The target is nitrogen regulatory protein P-II from Gammaproteobacteria.

Target sequence: MKLITALLHHVRVTAVIDALNDAGYRNLNLQDVKGTLKPLGDFELTYSSEARLVISEVQLSLPCEDSDVESITRIIREAGRIGNDVCGWVYVSAIEQALPIGGS

Starting minibinder: MTKDEVLELAAAVIDKQTDEIRYRFLDIIPDPNVPGGFLAVLMVFDKEAKSAEPKSFNPEELIALN

Here is the predicted structure of the unmutated complex.
């Protein structure tokens, strides 16, 4: 079992949620965060401080089966895209144990 | 012009950036002067001026930069 975690530009969140829902992935968690979406290079830091390059992001996460990782990551990367530049990240991590609250 | 269309125009401008003028996408906001209109907000890095400033662009300005 895997945890998918995506850091998205806030302008793409609805598109990503809609694409995941259309594919049947509906157990999503969202958190408003701030970040830079990509590593800051010497170019950006030469002419601006890191604080000026921080933007509103959404952290989206969902658990999934190993077999769904490829489909989910593809959907997120396609729907969350803003041009050809790096504009976010998708992390795939292992879930050692998932325990429901309630339902027993 | 829709929010998504303005976003795609801004993305195209960023994809055409150079070593002299670079862009970073910041936001899409309502245009205060055009009801139902939108602006793209980009951080503009100008190597010659040694500056980084946020600027708002309407769709006509984005088209002109493409």
């Amino acid at each position: 079992m895997k945890l998918i975690t995506a850091l998205l530009h806030h302008v793409r969140v609805t598109a990503v949620i809609d694409a995941l829902n259309d594919a049947g992935y509906r157990n999503l968690n969202l958190q408003d965060v701030k970040g830079t979406l990509k590593p800051l290079g010497d170019f950006e830091l030469t002419y601006s401080s890191e604080a000026r390059l921080v933007i509103s992001e959404v952290q989206l996460s969902l658990p999934c089966e190993d077999s769904d990782v490829e489909s989910i990551t593809r959907i997120i990367r396609e729907a969350g895209r803003i041009g050809n530049d790096v504009c976010g990240w998708v992390y795939v991590s292992a879930i050692e144990q998932a325990l429901p609250i309630g339902g027993s | 012009m829709t929010k998504d269309e303005v976003l795609e125009l801004a993305a195209a401008v960023i994809d055409k950036q150079t070593d002299e003028i670079r862009y970073r996408f910041l936001d899409i906001i309502p245009d205060p002067n055009v009801p139902g209109g939108f602006l793209a907000v980009l951080m503009v890095f100008d190597k010659e001026a040694k500056s980084a400033e946020p600027k708002s662009f309407n769709p006509e300005e984005l088209i002109a930069l493409n």

Every structure and outcome here is computed, and none has been confirmed by experiment.

We begin with two substitutions, Q17S in a binder loop and A52I on its third strand. Q17 only grazes target D85, while A52 rests against target Y47 and makes a backbone hydrogen bond to target R52. The variant ranks lower, so the start remains our reference, the best design so far. The prediction cannot place this variant reliably, leaving the cause open.

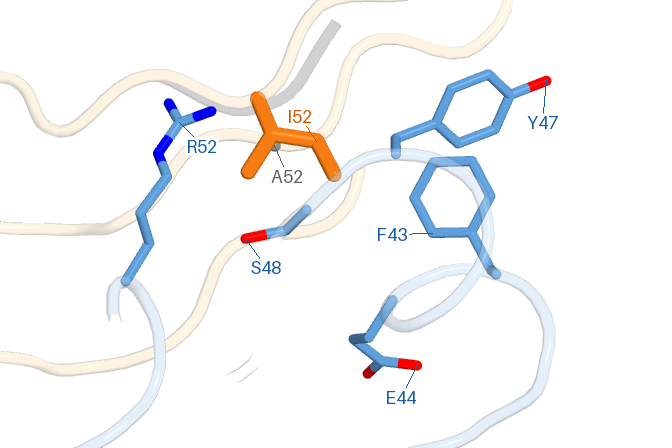
A52I near target F43, Y47 and R52, with the old side chain gray, the new one orange and target residues blue. Each close-up shows one of several predicted models, with close polar atoms joined by dashes; the discussion ignores those that don't recur across predictions.

Next comes L7I on the first helix, where leucine touches target V11, R12 and I82. This is a predicted gain and becomes the reference. Isoleucine keeps V11 and R12, and binder L26 loses a backbone hydrogen bond to target H9. However, binder D4 gains a salt bridge to R12 and binder I28 reaches V11, suggesting that the branched side chain seats this region better.

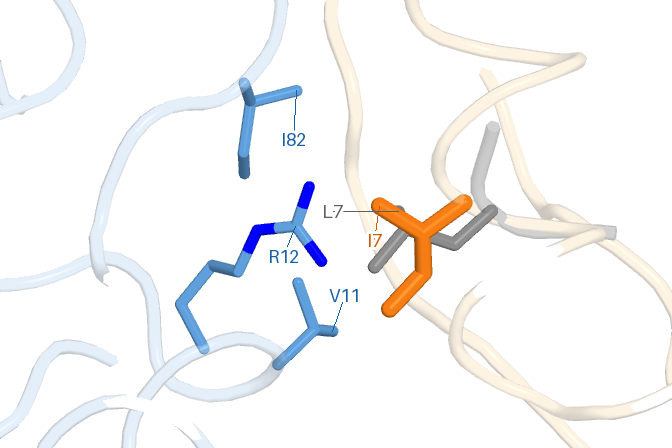
L7I beside target V11, R12 and I82.

Now take E8D on the helix and F45H on the second strand. E8 pairs with target R12, and F45 lies against target F43, E44 and L53. The step is predicted to be neutral and is set aside. Aspartate preserves the salt bridge, while histidine keeps only F43, so the other phenylalanine contacts may be dispensable.

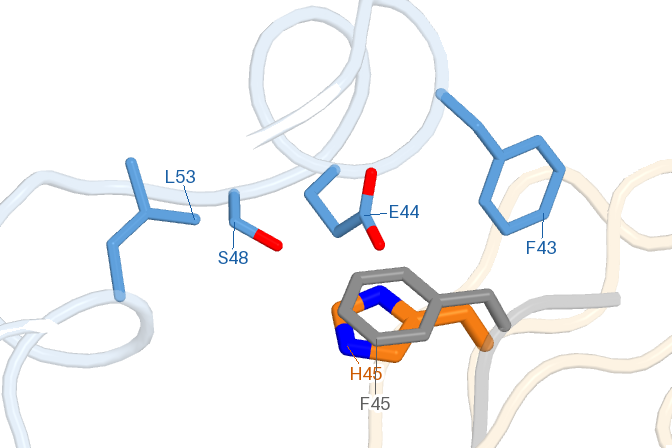
F45H near target F43, E44 and L53.

We combine E8P with the first-strand substitutions R22I and R24Q. On the target, E8 pairs with R12, R22 touches F43, and R24 hydrogen-bonds to the backbone of T36 and L53. The result is a predicted loss. The salt bridge and those hydrogen bonds disappear, leaving I22 against target E44 and Q24 against target I55. Missing polar contacts could explain it, as could proline straining the helix.

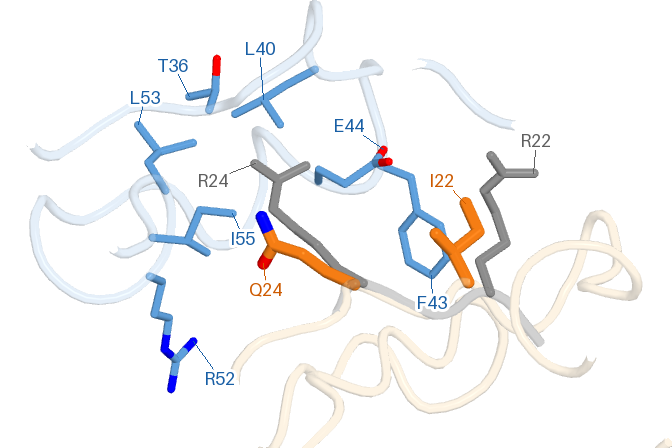
R24Q and R22I near target T36, F43, E44, L53 and I55.

Consider E8W, F25H and M43G. E8 pairs with target R12, first-strand F25 covers target H9, V11 and I82, and second-strand M43 meets target L53. This variant ranks far lower, and its position on the target is uncertain. Removing a charge and two hydrophobic side chains together probably costs too much.

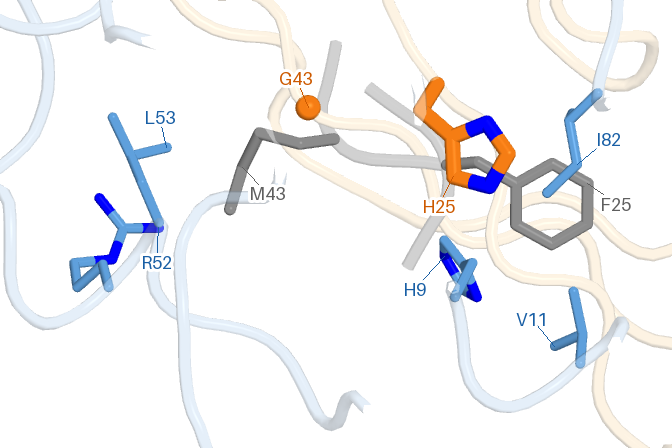
F25H and M43G overlaid on the reference pose, with target H9, V11, L53 and I82.

Another step joins A11Q, D27N and F45Y. Helix residue A11 sits against target I82, first-strand D27 hydrogen-bonds to target H10, and F45 contacts target F43, E44 and L53. Together they are predicted to be strongly deleterious. No dependable complex emerges, so crowding by the larger glutamine is only a possibility.

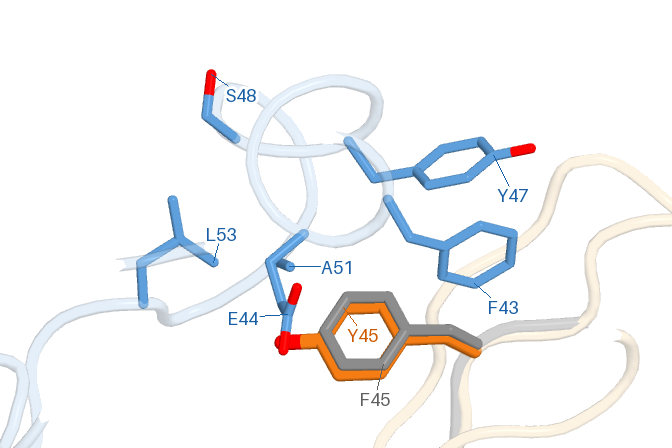
F45Y among target F43, E44, Y47 and L53.

E8D returns, now with F25L. E8 has its salt bridge to target R12, and F25 touches target H9, V11 and I82, with a backbone hydrogen bond to H9. The pair ranks higher, and we carry both forward. D8 holds the bridge, L25 gives up only V11, and binder I7 now reaches I82. The smaller leucine may let the helix settle closer, though its effect is not isolated.

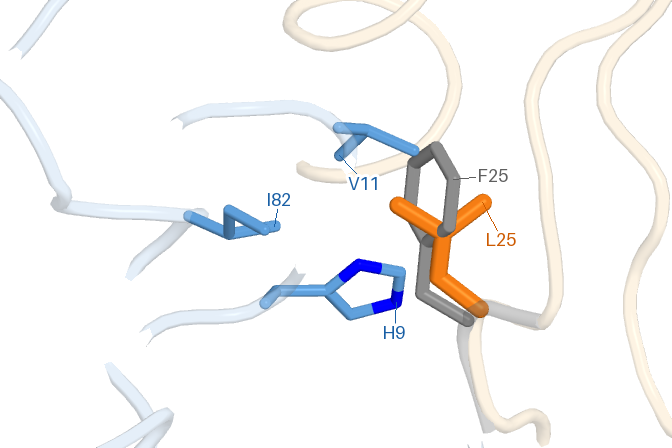
F25L beside target H9, V11 and I82.

What about A11T alone, replacing the helix alanine that faces target I82? The predicted loss is large. Threonine meets target G83 instead, while binder D4 loses target R12 and binder I7 loses I82. A new hydrogen bond from binder Q17 to target D85 does not compensate. There seems to be too little room here for a branched side chain.

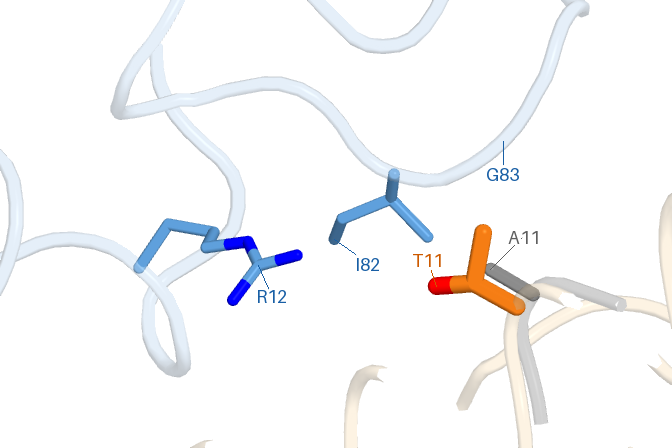
A11T near target R12, I82 and G83.

We turn to D4Y, D27T and A52H. Helix residue D4 pairs with target R12, D27 bonds to target H10, and A52 contacts target Y47, S48 and R52. The combination is predicted to be deleterious. Y4 lies against target A15, T27 only skims the target, and H52 keeps just Y47. The lost polar contacts probably outweigh the new backbone hydrogen bonds from binder D46 and S51 to Y47.

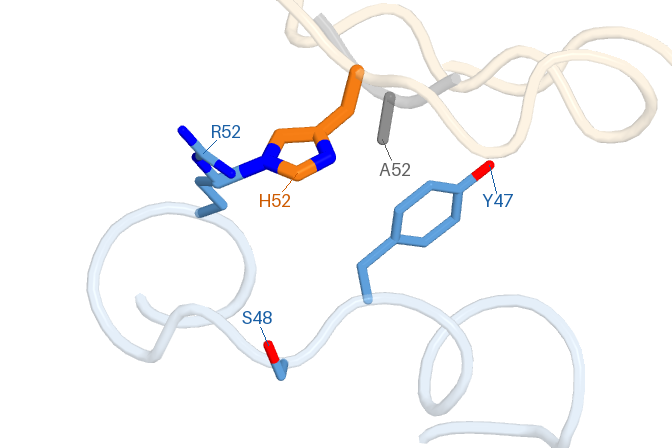
A52H beside target Y47, S48 and R52.

On the third strand, we try K50V and A52W. Both original residues touch target Y47, and A52 also contacts target S48 and R52. A predicted gain makes this the reference. Valine stays on Y47, and tryptophan keeps the alanine's contacts while adding packing against R52. Binder F45 shifts from target E44 and L53 to Y47. More nonpolar cover around that tyrosine may help, even though binder E53 loses a salt bridge to R52.

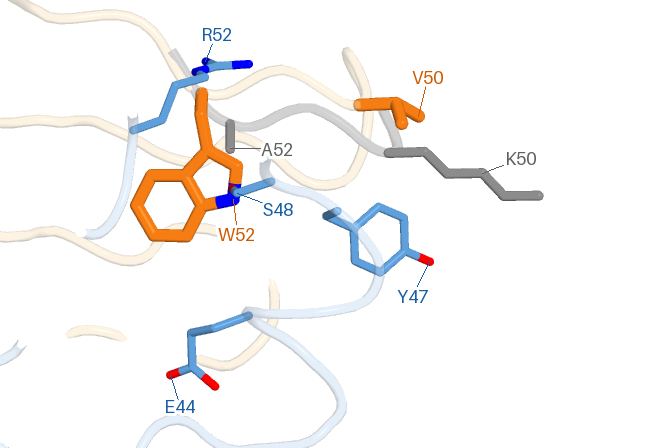
A52W and K50V around target Y47, S48 and R52.

Next are D15R, R22K and I28V. Helix residue D15 nestles against target G83 and N84, hydrogen-bonding to the latter's backbone and side chain. On the first strand, R22 contacts target F43 and E44, and I28 meets target V11. The variant ranks much lower. R15 and V28 scarcely reach their partners, and K22 lacks the E44 salt bridge. Arginine cannot accept hydrogen bonds as aspartate does, which likely contributes.

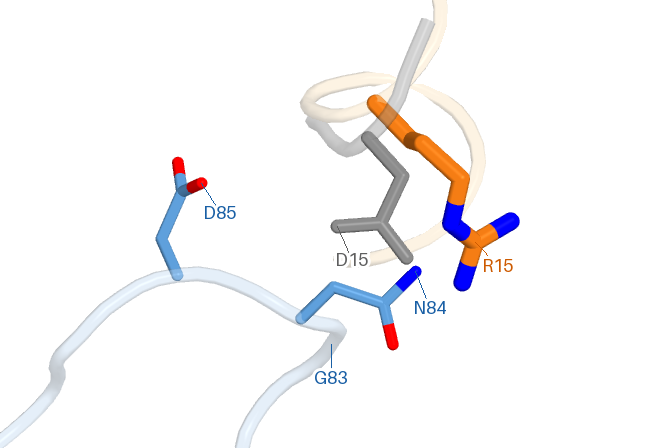
D15R beside target G83, N84 and D85.

Now we take A11G, D19H and W52A. A11 touches target I82, loop residue D19 brushes target F43, and W52 lies across target Y47, S48 and R52. This ranks higher, and all three enter the reference. G11 and H19 make only glancing contact and A52 keeps just Y47, but binder F45 regains target L53 and binder K47 reaches F43. Glycine may ease a tight fit, although the contacts do not clearly explain the gain.

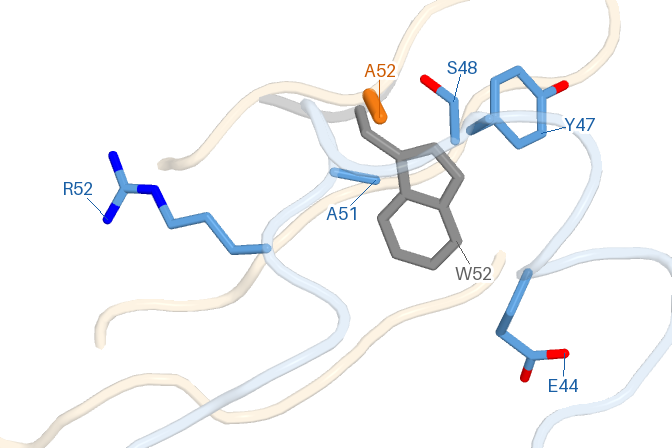
W52A near target Y47, S48 and R52.

On the helix, consider I7W and G11M. I7 fits against target V11, R12 and I82, while G11 grazes target I82 and G83. We see a large predicted loss, with no reliable binding arrangement. Both side chains grow, plausibly holding the helix away from the target.

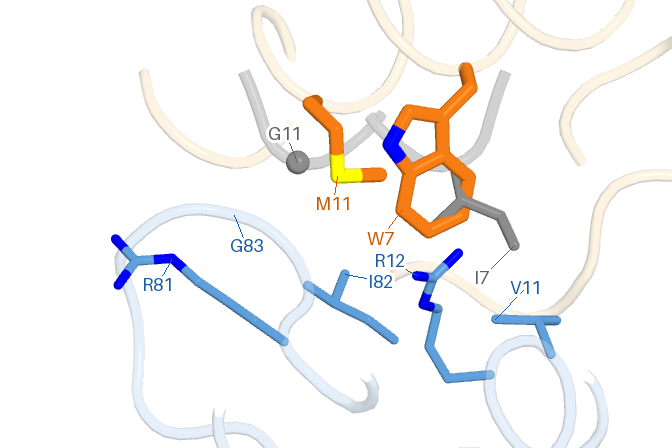
I7W and G11M near target V11, R12, I82 and G83.

D4Y and D15Y replace the helix aspartates that engage target R12 and N84, respectively. The step is predicted to be strongly deleterious. The binder cannot be placed with confidence, but bulky, uncharged tyrosines are unlikely to reproduce what those carboxylates do.

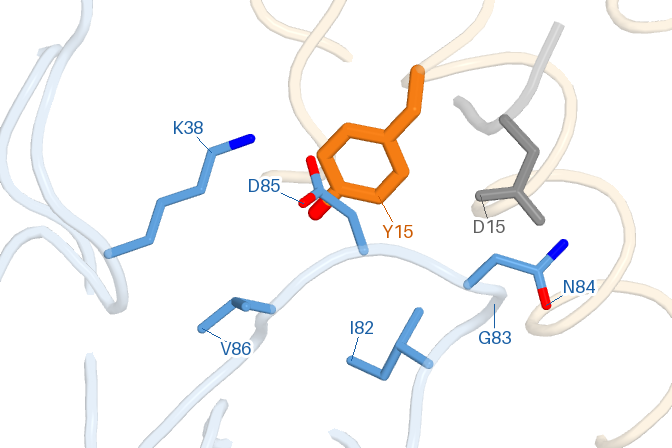
D15Y among target I82, G83, N84 and D85.

Then come G11D and R24Y. G11 lies near target I82 and G83, and R24 bonds to the target backbone at T36 and L53. This ranks far lower than the reference, and no trustworthy complex is modelled. A charge in a cramped spot could be responsible, as could the loss of arginine's hydrogen bonds.

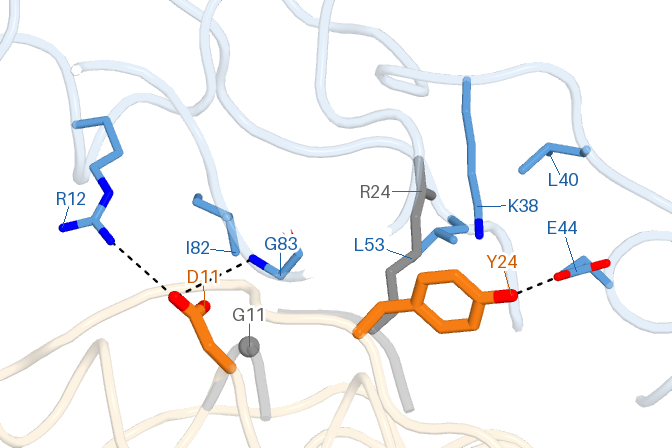
R24Y and G11D near target K38, L53, I82 and G83.

F45M changes only the second-strand ring that touches target F43, Y47 and L53. The ranking is about level, so the reference keeps phenylalanine. Methionine contacts target F43, E44 and A51, suggesting that a flexible hydrophobic chain can stand in for the ring.

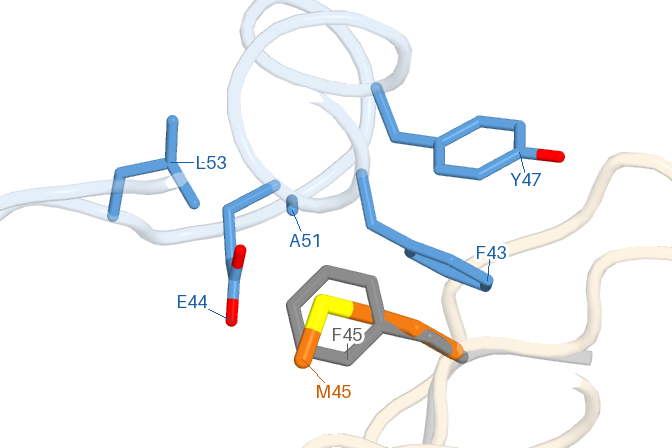
F45M among target F43, E44, Y47, A51 and L53.

Take I7F, R24Y and K47A together. I7 contacts target V11, R12 and I82, R24 bonds to target T36 and L53, and loop residue K47 leans on target F43. The outcome is a large predicted loss. Without a dependable structure we cannot assign blame, though bulk at binder position 7 and tyrosine at 24 both echo earlier losses.

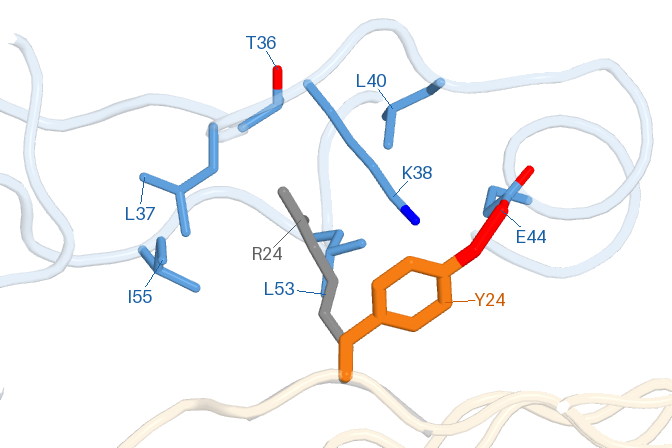
R24Y near target T36, K38 and L53.

The best design overall ranks far higher than the start and has a confidently predicted interface. It carries L7I, E8D, A11G, D19H, F25L and K50V.

Final sequence: MTKDEVIDLAGAVIDKQTHEIRYRLLDIIPDPNVPGGFLAVLMVFDKEAVSAEPKSFNPEELIALN

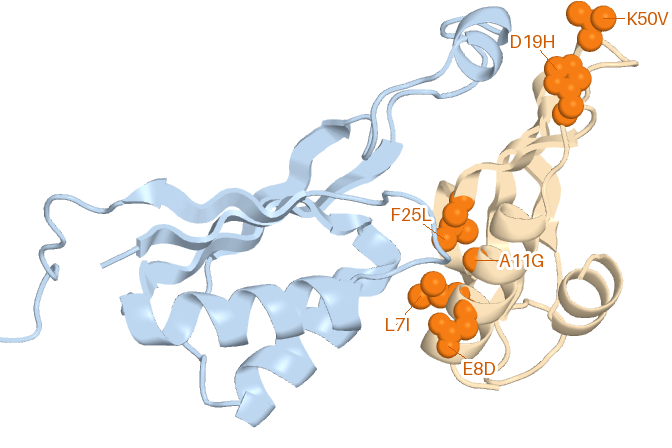
The final complex, with the target pale blue, the binder pale orange and side chains that differ from the start as orange spheres.

So what does this target want? Along the binder's helix, the predictions favor acidic residues at 4 and 8 for target R12, isoleucine at 7 against target V11 and I82, a tiny residue at 11, and aspartate at 15 for target N84. On the first strand, they favor arginines at 22 and 24 for target E44 and the target backbone, and leucine at 25 against target H9 and I82, with D27 and I28 meeting target H10 and V11.

The target patch around F43 and Y47 looks more forgiving, accepting phenylalanine or methionine at binder position 45 and showing no simple size rule at 52. Many of these preferences rest on combined substitutions and remain tentative. The predictions argue most clearly against anything larger than alanine at 11, and they also disfavor aromatic rings at 7 and giving up the polar contacts of binder D4, D15, R24 and D27.